# Nanobody swaps against a bacterial ABM domain-containing protein

Target sequence: MFLVIWKFEINEKLQKEFEELYGQNGKWVKLFKNDNSYIKTELIKDISQPNIYVTIDHWKSKSIYEKFLKESKVQFEIIDQEGEGLTKSEIKIGWFETLENI

Starting nanobody, numbered sequentially along the chain: QVQLVESGGGLVQAGGSLRLSCAASGRTSRIEAMGWFRQAPGKEREFVAAINWDGGSTYYADSVKGRFTISRDNAKNTVYLQMNSLKPEDTAVYYCAATYGDSDLGDEDYYDYWGQGTQVTVSS

Modelled complex:
Amino acid sequence: MFLVIWKFEINEKLQKEFEELYGQNGKWVKLFKNDNSYIKTELIKDISQPNIYVTIDHWKSKSIYEKFLKESKVQFEIIDQEGEGLTKSEIKIGWFETLENI
Amino acid sequence: QVQLVESGGGLVQAGGSLRLSCAASGRTSRIEAMGWFRQAPGKEREFVAAINWDGGSTYYADSVKGRFTISRDNAKNTVYLQMNSLKPEDTAVYYCAATYGDSDLGDEDYYDYWGQGTQVTVSS
């Protein structure tokens, strides 16, 4: 399983808008669901720092995720542009693979 | 939208050096890698070098290994290509490119954004 993990510091007054865009019924998840290799997104909030969020996107493999990026470039960029004003910073934590025999 | 602007090209004598720069602007937060390609007159565009944005891993075409160095300045959203020991066969238009992925960085079809190019001419 392949994971894409992002950390966001949001604009305080735009918390609802951020949660709508990145949440289960938001445009990101709707876009990802068009690909059979998408598994799920977890949107989580830092208990100690209420304006800090993390997304964990689950995909079957890295190569399939990269194919999705190329095939969905236009829609990806549209949604990315919509989200620009909702955050003060966006930091990639990384790209990860789960270990088989945990 | 991402815009890429190359600079630093020019005319140089064989054995000389040039440093190319590529500044990225716009929505750059999702760029995973940047690279350089070149196209000589009458030839296909070929890979030169690439660098991953976060980890700084570098990749080079065999023809430039040991002579060219790619580096980055993430604070300026800029990559550099230091070209040493230049040869007449290095004469080409050099293109900067950027991608959202980090695989197959030697394949030009993998890149999502391209600069306009900067001419490098190496005279004998």

All structures here are predicted, and every binding outcome is computed from them, not measured.

## 1. D54Q/Y110R

Q: Which is predicted to bind more strongly, D54Q/Y110R or the starting design?

A: The candidate, which becomes the current lead. In CDR2, Q54 gives up the salt bridge to target K92, and in CDR3, R110 loses tyrosine's contacts with target K70. However, binder D109 gains a backbone hydrogen bond to K70, while binder Y100 and Y113 settle against target L69 and K73, respectively. These gains may outweigh the losses.

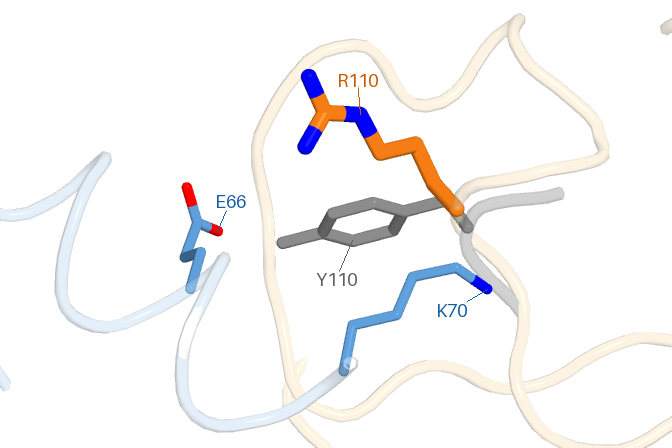
Y110R near target E66 and K70, with the old side chain gray, the new one orange and target residues blue. In every panel, a dashed line is a polar contact in that particular model; the discussion ignores those that don't recur across predictions.

## 2. E32Q/W53I

Q: Is it true that E32Q/W53I leaves binding unaffected?

A: No, predicted binding rises, and both swaps are kept. In CDR1, Q32 replaces a salt bridge to target K92 with a hydrogen bond and still rests against target W95. CDR2 position 53 makes no lasting contact either way. Binder Q54 now hydrogen-bonds to the backbone of target K92 and I93, which may contribute.

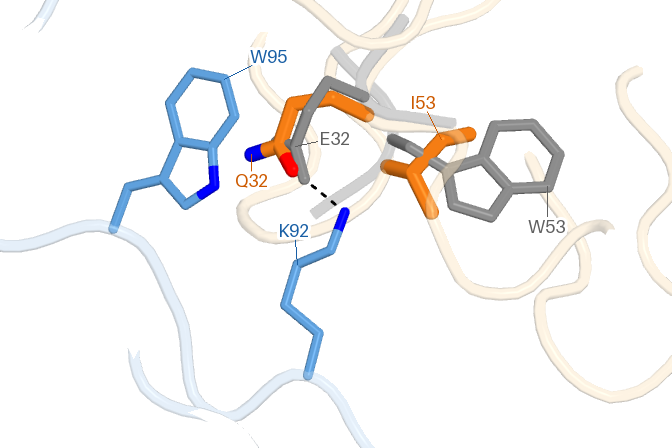
E32Q/W53I with target K92 and W95.

## 3. Y100N/D102P

Q: If we make Y100N/D102P in CDR3, do we lose affinity?

A: Yes, predicted affinity falls sharply, with no reliable pose. In the current lead, Y100 lies against target L69, K73, F76 and E77, while D102 bonds to target K62 and E66. Asparagine offers less surface, and proline lacks both charge and a backbone NH, so either could be responsible.

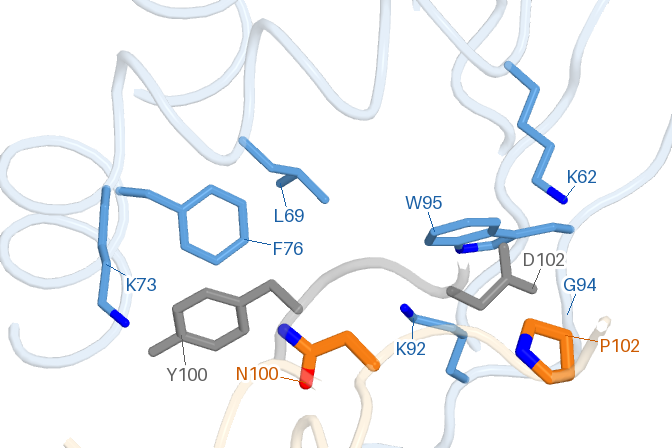
Y100N/D102P with target K62, L69, K73, F76 and W95.

## 4. Y111W

Q: How should Y111W rank against the current lead?

A: Above it in predicted binding, so it takes over. In CDR3, Y111 only grazes target K70, whereas W111 makes a backbone hydrogen bond to it, and binder D112 now leans on target K73. The larger ring may help position the loop, although binder R27 loses a hydrogen bond to target D80.

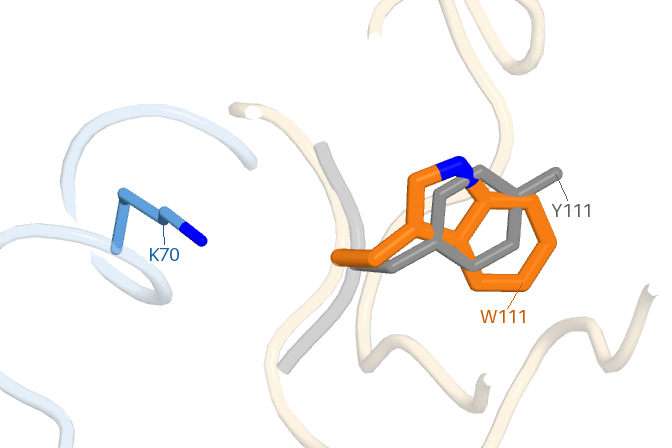
Y111W beside target K70.

## 5. Q54D

Q: Is Q54D affinity-enhancing, affinity-reducing or affinity-neutral?

A: Affinity-reducing, as modelled. Aspartate restores the salt bridge to target K92 but forfeits glutamine's hydrogen bonds to the K92 and I93 backbone. Binder R30 also loses its backbone bond to K92. This target strand seems to favor a long amide over a complementary charge.

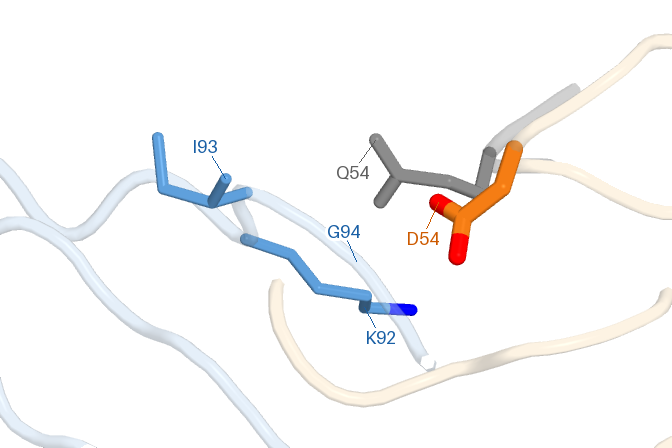
Q54D with target K92, I93 and G94.

## 6. D102S/D112T

Q: What's D102S/D112T likely to do to binding?

A: Likely diminish it greatly. S102 hydrogen-bonds to target K62 and E66 but cannot keep the K62 salt bridge. T112, also in CDR3, loses a salt bridge to target K70 and a backbone bond to target K73. Removing two acids facing lysines plausibly costs more than relieving repulsion from E66 gains.

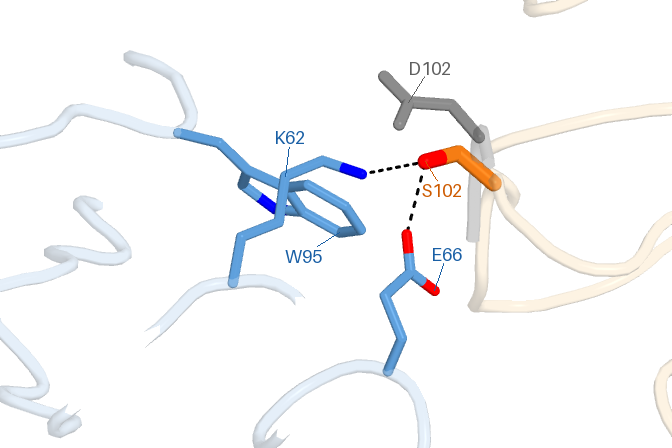
D102S with target K62, E66 and W95.

## 7. R27K/D102Q

Q: Which is expected to bind more strongly, R27K/D102Q or the current lead?

A: The current lead, by far. In CDR1, R27 forms salt bridges with target D80 and E90, whereas K27 forms one with target E84. Q102 loses the salt bridge to target K62. Arginine's broad head may span several acids better than lysine, though either swap could explain the drop.

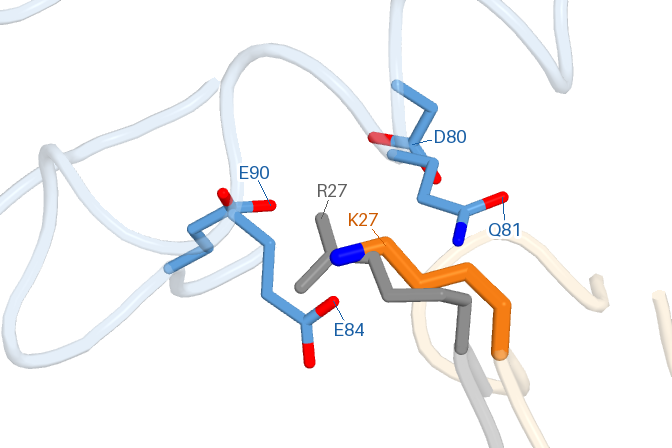
R27K among target D80, Q81, E84 and E90.

## 8. R27S/Q54H

Q: Is it true that R27S/Q54H leaves binding unaffected?

A: No, predicted binding drops. Short, neutral S27 loses both salt bridges and only brushes target E84. H54 loses the hydrogen bonds to the backbone of target K92 and I93. Both losses probably contribute.

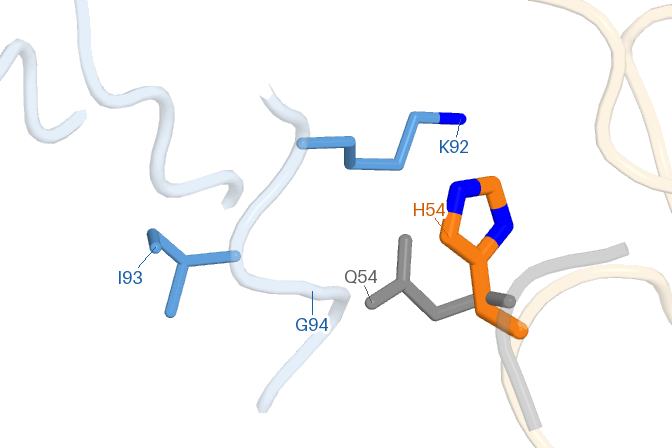
Q54H with target K92, I93 and G94.

## 9. Q32W/G101S

Q: If we make Q32W/G101S, do we lose affinity?

A: Yes, predicted affinity falls steeply, and the pose becomes uncertain. Q32 hydrogen-bonds to target K92 beside W95, where tryptophan may be too bulky. Serine adds a side chain at CDR3 position 101, where glycine skims target E66, L69 and W95.

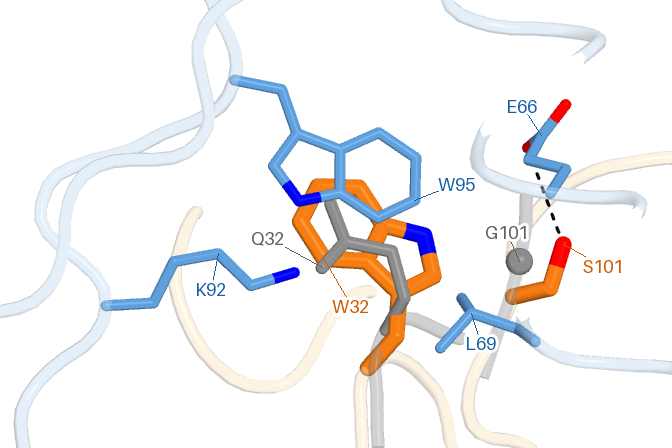
Q32W/G101S with target E66, L69, K92 and W95.

## 10. Q54N/Y100D

Q: How should Q54N/Y100D rank against the current lead?

A: Far below it in predicted binding, without a dependable pose. N54 may be too short to reach the target backbone. D100 replaces a ring suited to target L69 and F76 with a negative charge that could repel target E77.

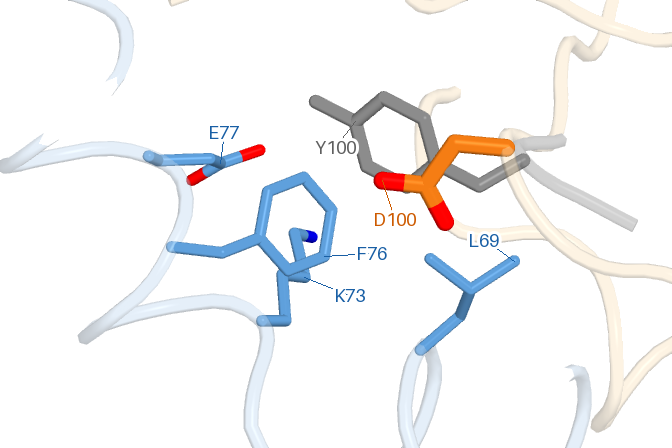
Y100D laid onto the earlier design's pose, with target L69, K73, F76 and E77.

## 11. S29M

Q: Does S29M enhance affinity, reduce it or leave it unchanged?

A: It reduces predicted affinity. In CDR1, methionine keeps serine's contact with target W6 but loses the hydrogen bond to target E90. Binder R30 also loses its backbone bond to target K92. A small hydroxyl side chain seems to fit better here.

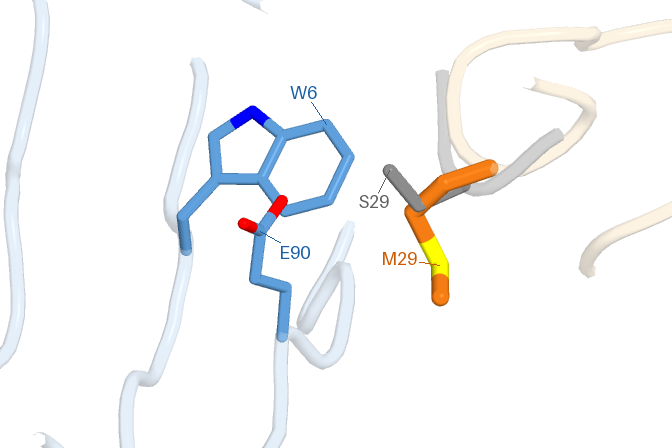
S29M with target W6 and E90.

## 12. I31N/D102N

Q: What's I31N/D102N likely to do to binding?

A: Likely diminish it severely, and no convincing pose emerges. N102 keeps aspartate's shape but lacks the charge that pairs with target K62. I31 hardly meets target K92, so any role it has may lie in supporting CDR1.

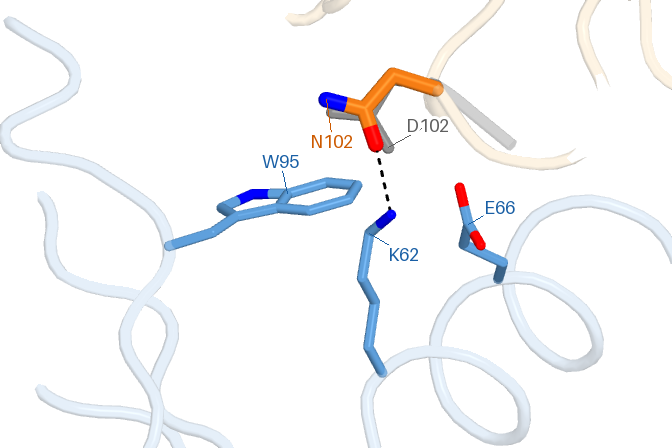
D102N with target K62, E66 and W95.

## 13. R27Y/Y100E

Q: Which is predicted to bind more strongly, R27Y/Y100E or the current lead?

A: The current lead, by a wide margin, and the candidate cannot be placed reliably. Y27 cannot form arginine's salt bridges to target D80 and E90. E100 removes the ring beside target F76 and could bring a like charge near target E77.

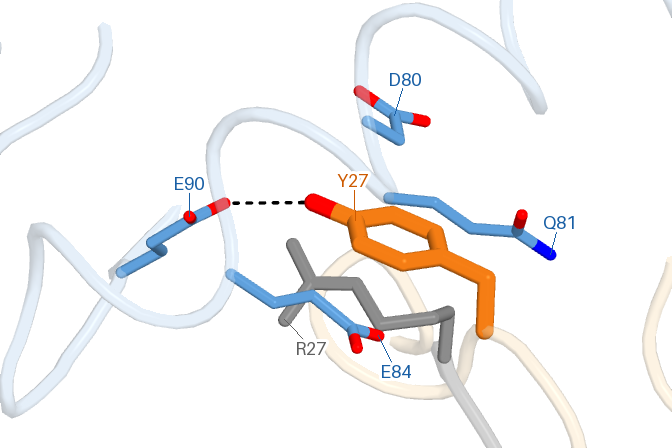
R27Y with target D80, Q81, E84 and E90.

## 14. R110K/Y113W

Q: Is it true that R110K/Y113W leaves binding unaffected?

A: No, predicted binding drops sharply. Position 110 stays at the fringe of target K70. In CDR3, W113 still touches target K73 but loses tyrosine's hydrogen bond to target E77, and binder Y100 slips off target K73 and F76. The contact changes point toward W113, though it is not tested alone.

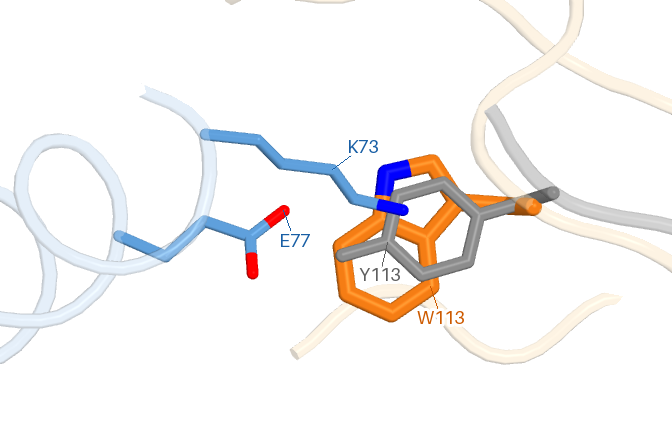
Y113W with target K73 and E77.

## 15. I31D/Y113K

Q: If we make I31D/Y113K, do we lose affinity?

A: Yes, the predicted loss is large, with no trustworthy pose. K113 might pair with target E77, but it removes the ring lying against target K73 and could repel that lysine. D31 puts a charge in a hydrophobic residue's place, possibly unsettling CDR1.

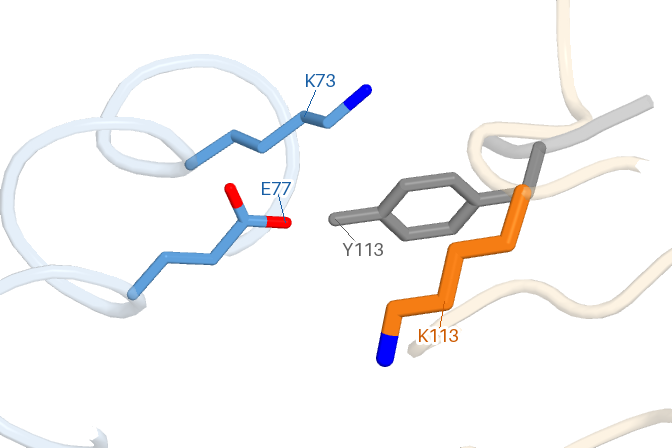
Y113K with target K73 and E77.

## 16. Q54I/G101S

Q: How should Q54I/G101S rank against the current lead?

A: Below it in predicted binding. I54 touches target K92, but its side chain cannot hydrogen-bond to the strand. S101 fits against target E66. Since a pose survives with this serine, W32 looks the likelier cause of the collapse in candidate 9.

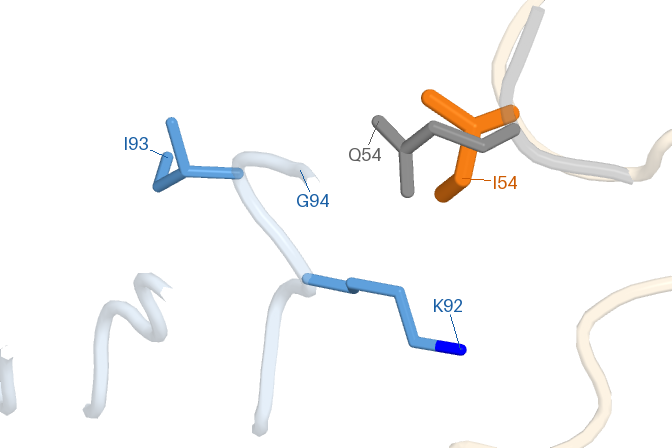
Q54I with target K92, I93 and G94.

## 17. T99S/R110G

Q: Is T99S/R110G affinity-enhancing, affinity-reducing or affinity-neutral?

A: Affinity-enhancing, by prediction, and it becomes the current lead. Neither CDR3 position makes substantial target contact before or after. Binder S103 gains a hydrogen bond to target K62 and binder D112 a salt bridge to target K73, while binder D109 loses its bond to target K70. Smaller residues may let the loop settle differently.

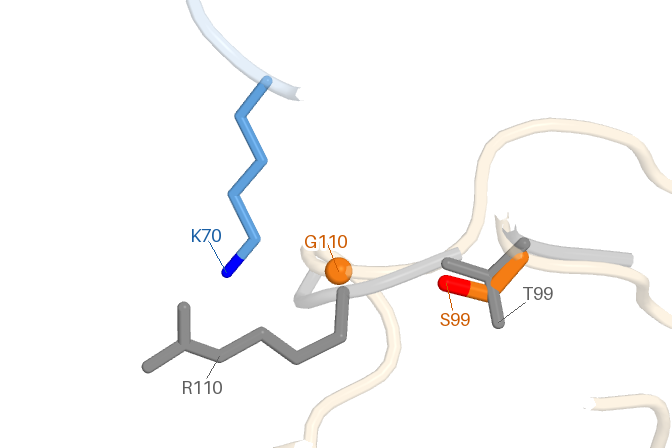
T99S/R110G with target K70.

## 18. R27I/S103P

Q: What's R27I/S103P likely to do to binding?

A: Likely diminish it greatly, leaving the pose in doubt. Isoleucine cannot replace R27's salt bridges, which now reach target D80, E84 and E90. In CDR3, proline removes the hydroxyl and backbone NH that let S103 bond to target K62 and E66.

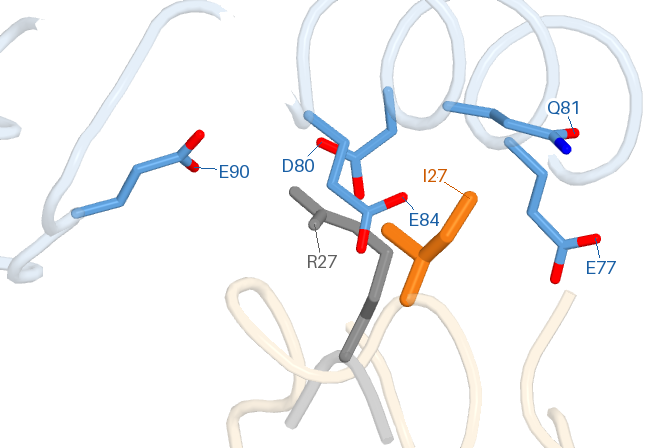
R27I with target E77, D80, Q81, E84 and E90.

## 19. Q54K/G101F

Q: Which is expected to bind more strongly, Q54K/G101F or the current lead?

A: The current lead, by far, and the candidate finds no credible pose. K54 replaces the amide bonded to the target I93 backbone and may repel target K92. F101 may be too large for the space beside target E66, L69 and W95.

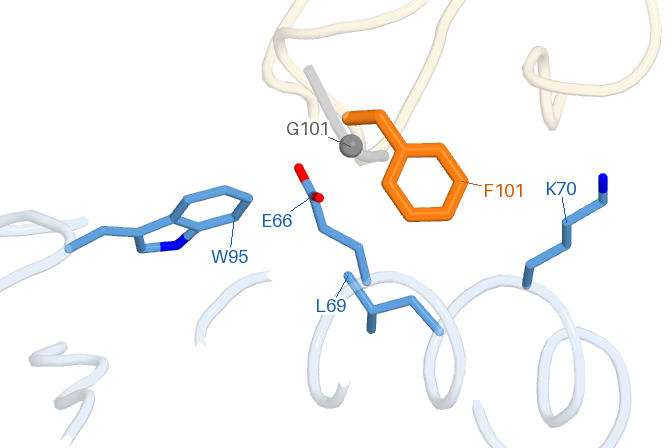
Q54K/G101F, showing only G101F, with target E66, L69, K70 and W95.

## What does this target want from a binder?

Candidate 17 is the best overall, carrying E32Q/W53I/D54Q/T99S/Y110G/Y111W. It has a confidently modelled interface and is predicted to bind far better than the start.

Final sequence: QVQLVESGGGLVQAGGSLRLSCAASGRTSRIQAMGWFRQAPGKEREFVAAINIQGGSTYYADSVKGRFTISRDNAKNTVYLQMNSLKPEDTAVYYCAASYGDSDLGDEDGWDYWGQGTQVTVSS

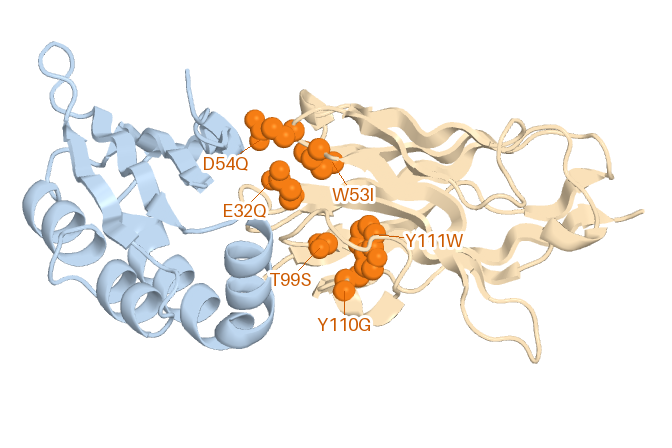
The final complex, with the target pale blue, the binder pale orange and side chains that differ from the start as orange spheres.

In CDR1, the predictions favor R27 among target D80, E84 and E90, and a small serine at 29. Binder R30, never swapped, lies against target W6, W28 and F76 and pairs with D80. Along the target's K92 and I93 strand, they favor neutral glutamines at binder positions 32 and 54.

In CDR3, they favor tyrosines at 100 and 113, which cover helical surface around target K73 and hydrogen-bond to E77. Binder D102 and D112 supply acids for the target's lysines, and S103 bonds to target K62 and E66. Tryptophan suits binder position 111, while 110 needs no side chain.

The predictions argue against bulk at binder positions 32 and 101, proline at 102 or 103, replacing I31 or either tyrosine, and removing the charges at 27, 102 or 112. Most of this evidence comes from paired swaps, so individual roles remain inferred. A salt bridge is not automatically an advantage: at binder position 54, hydrogen bonds to the target backbone fare better in the models.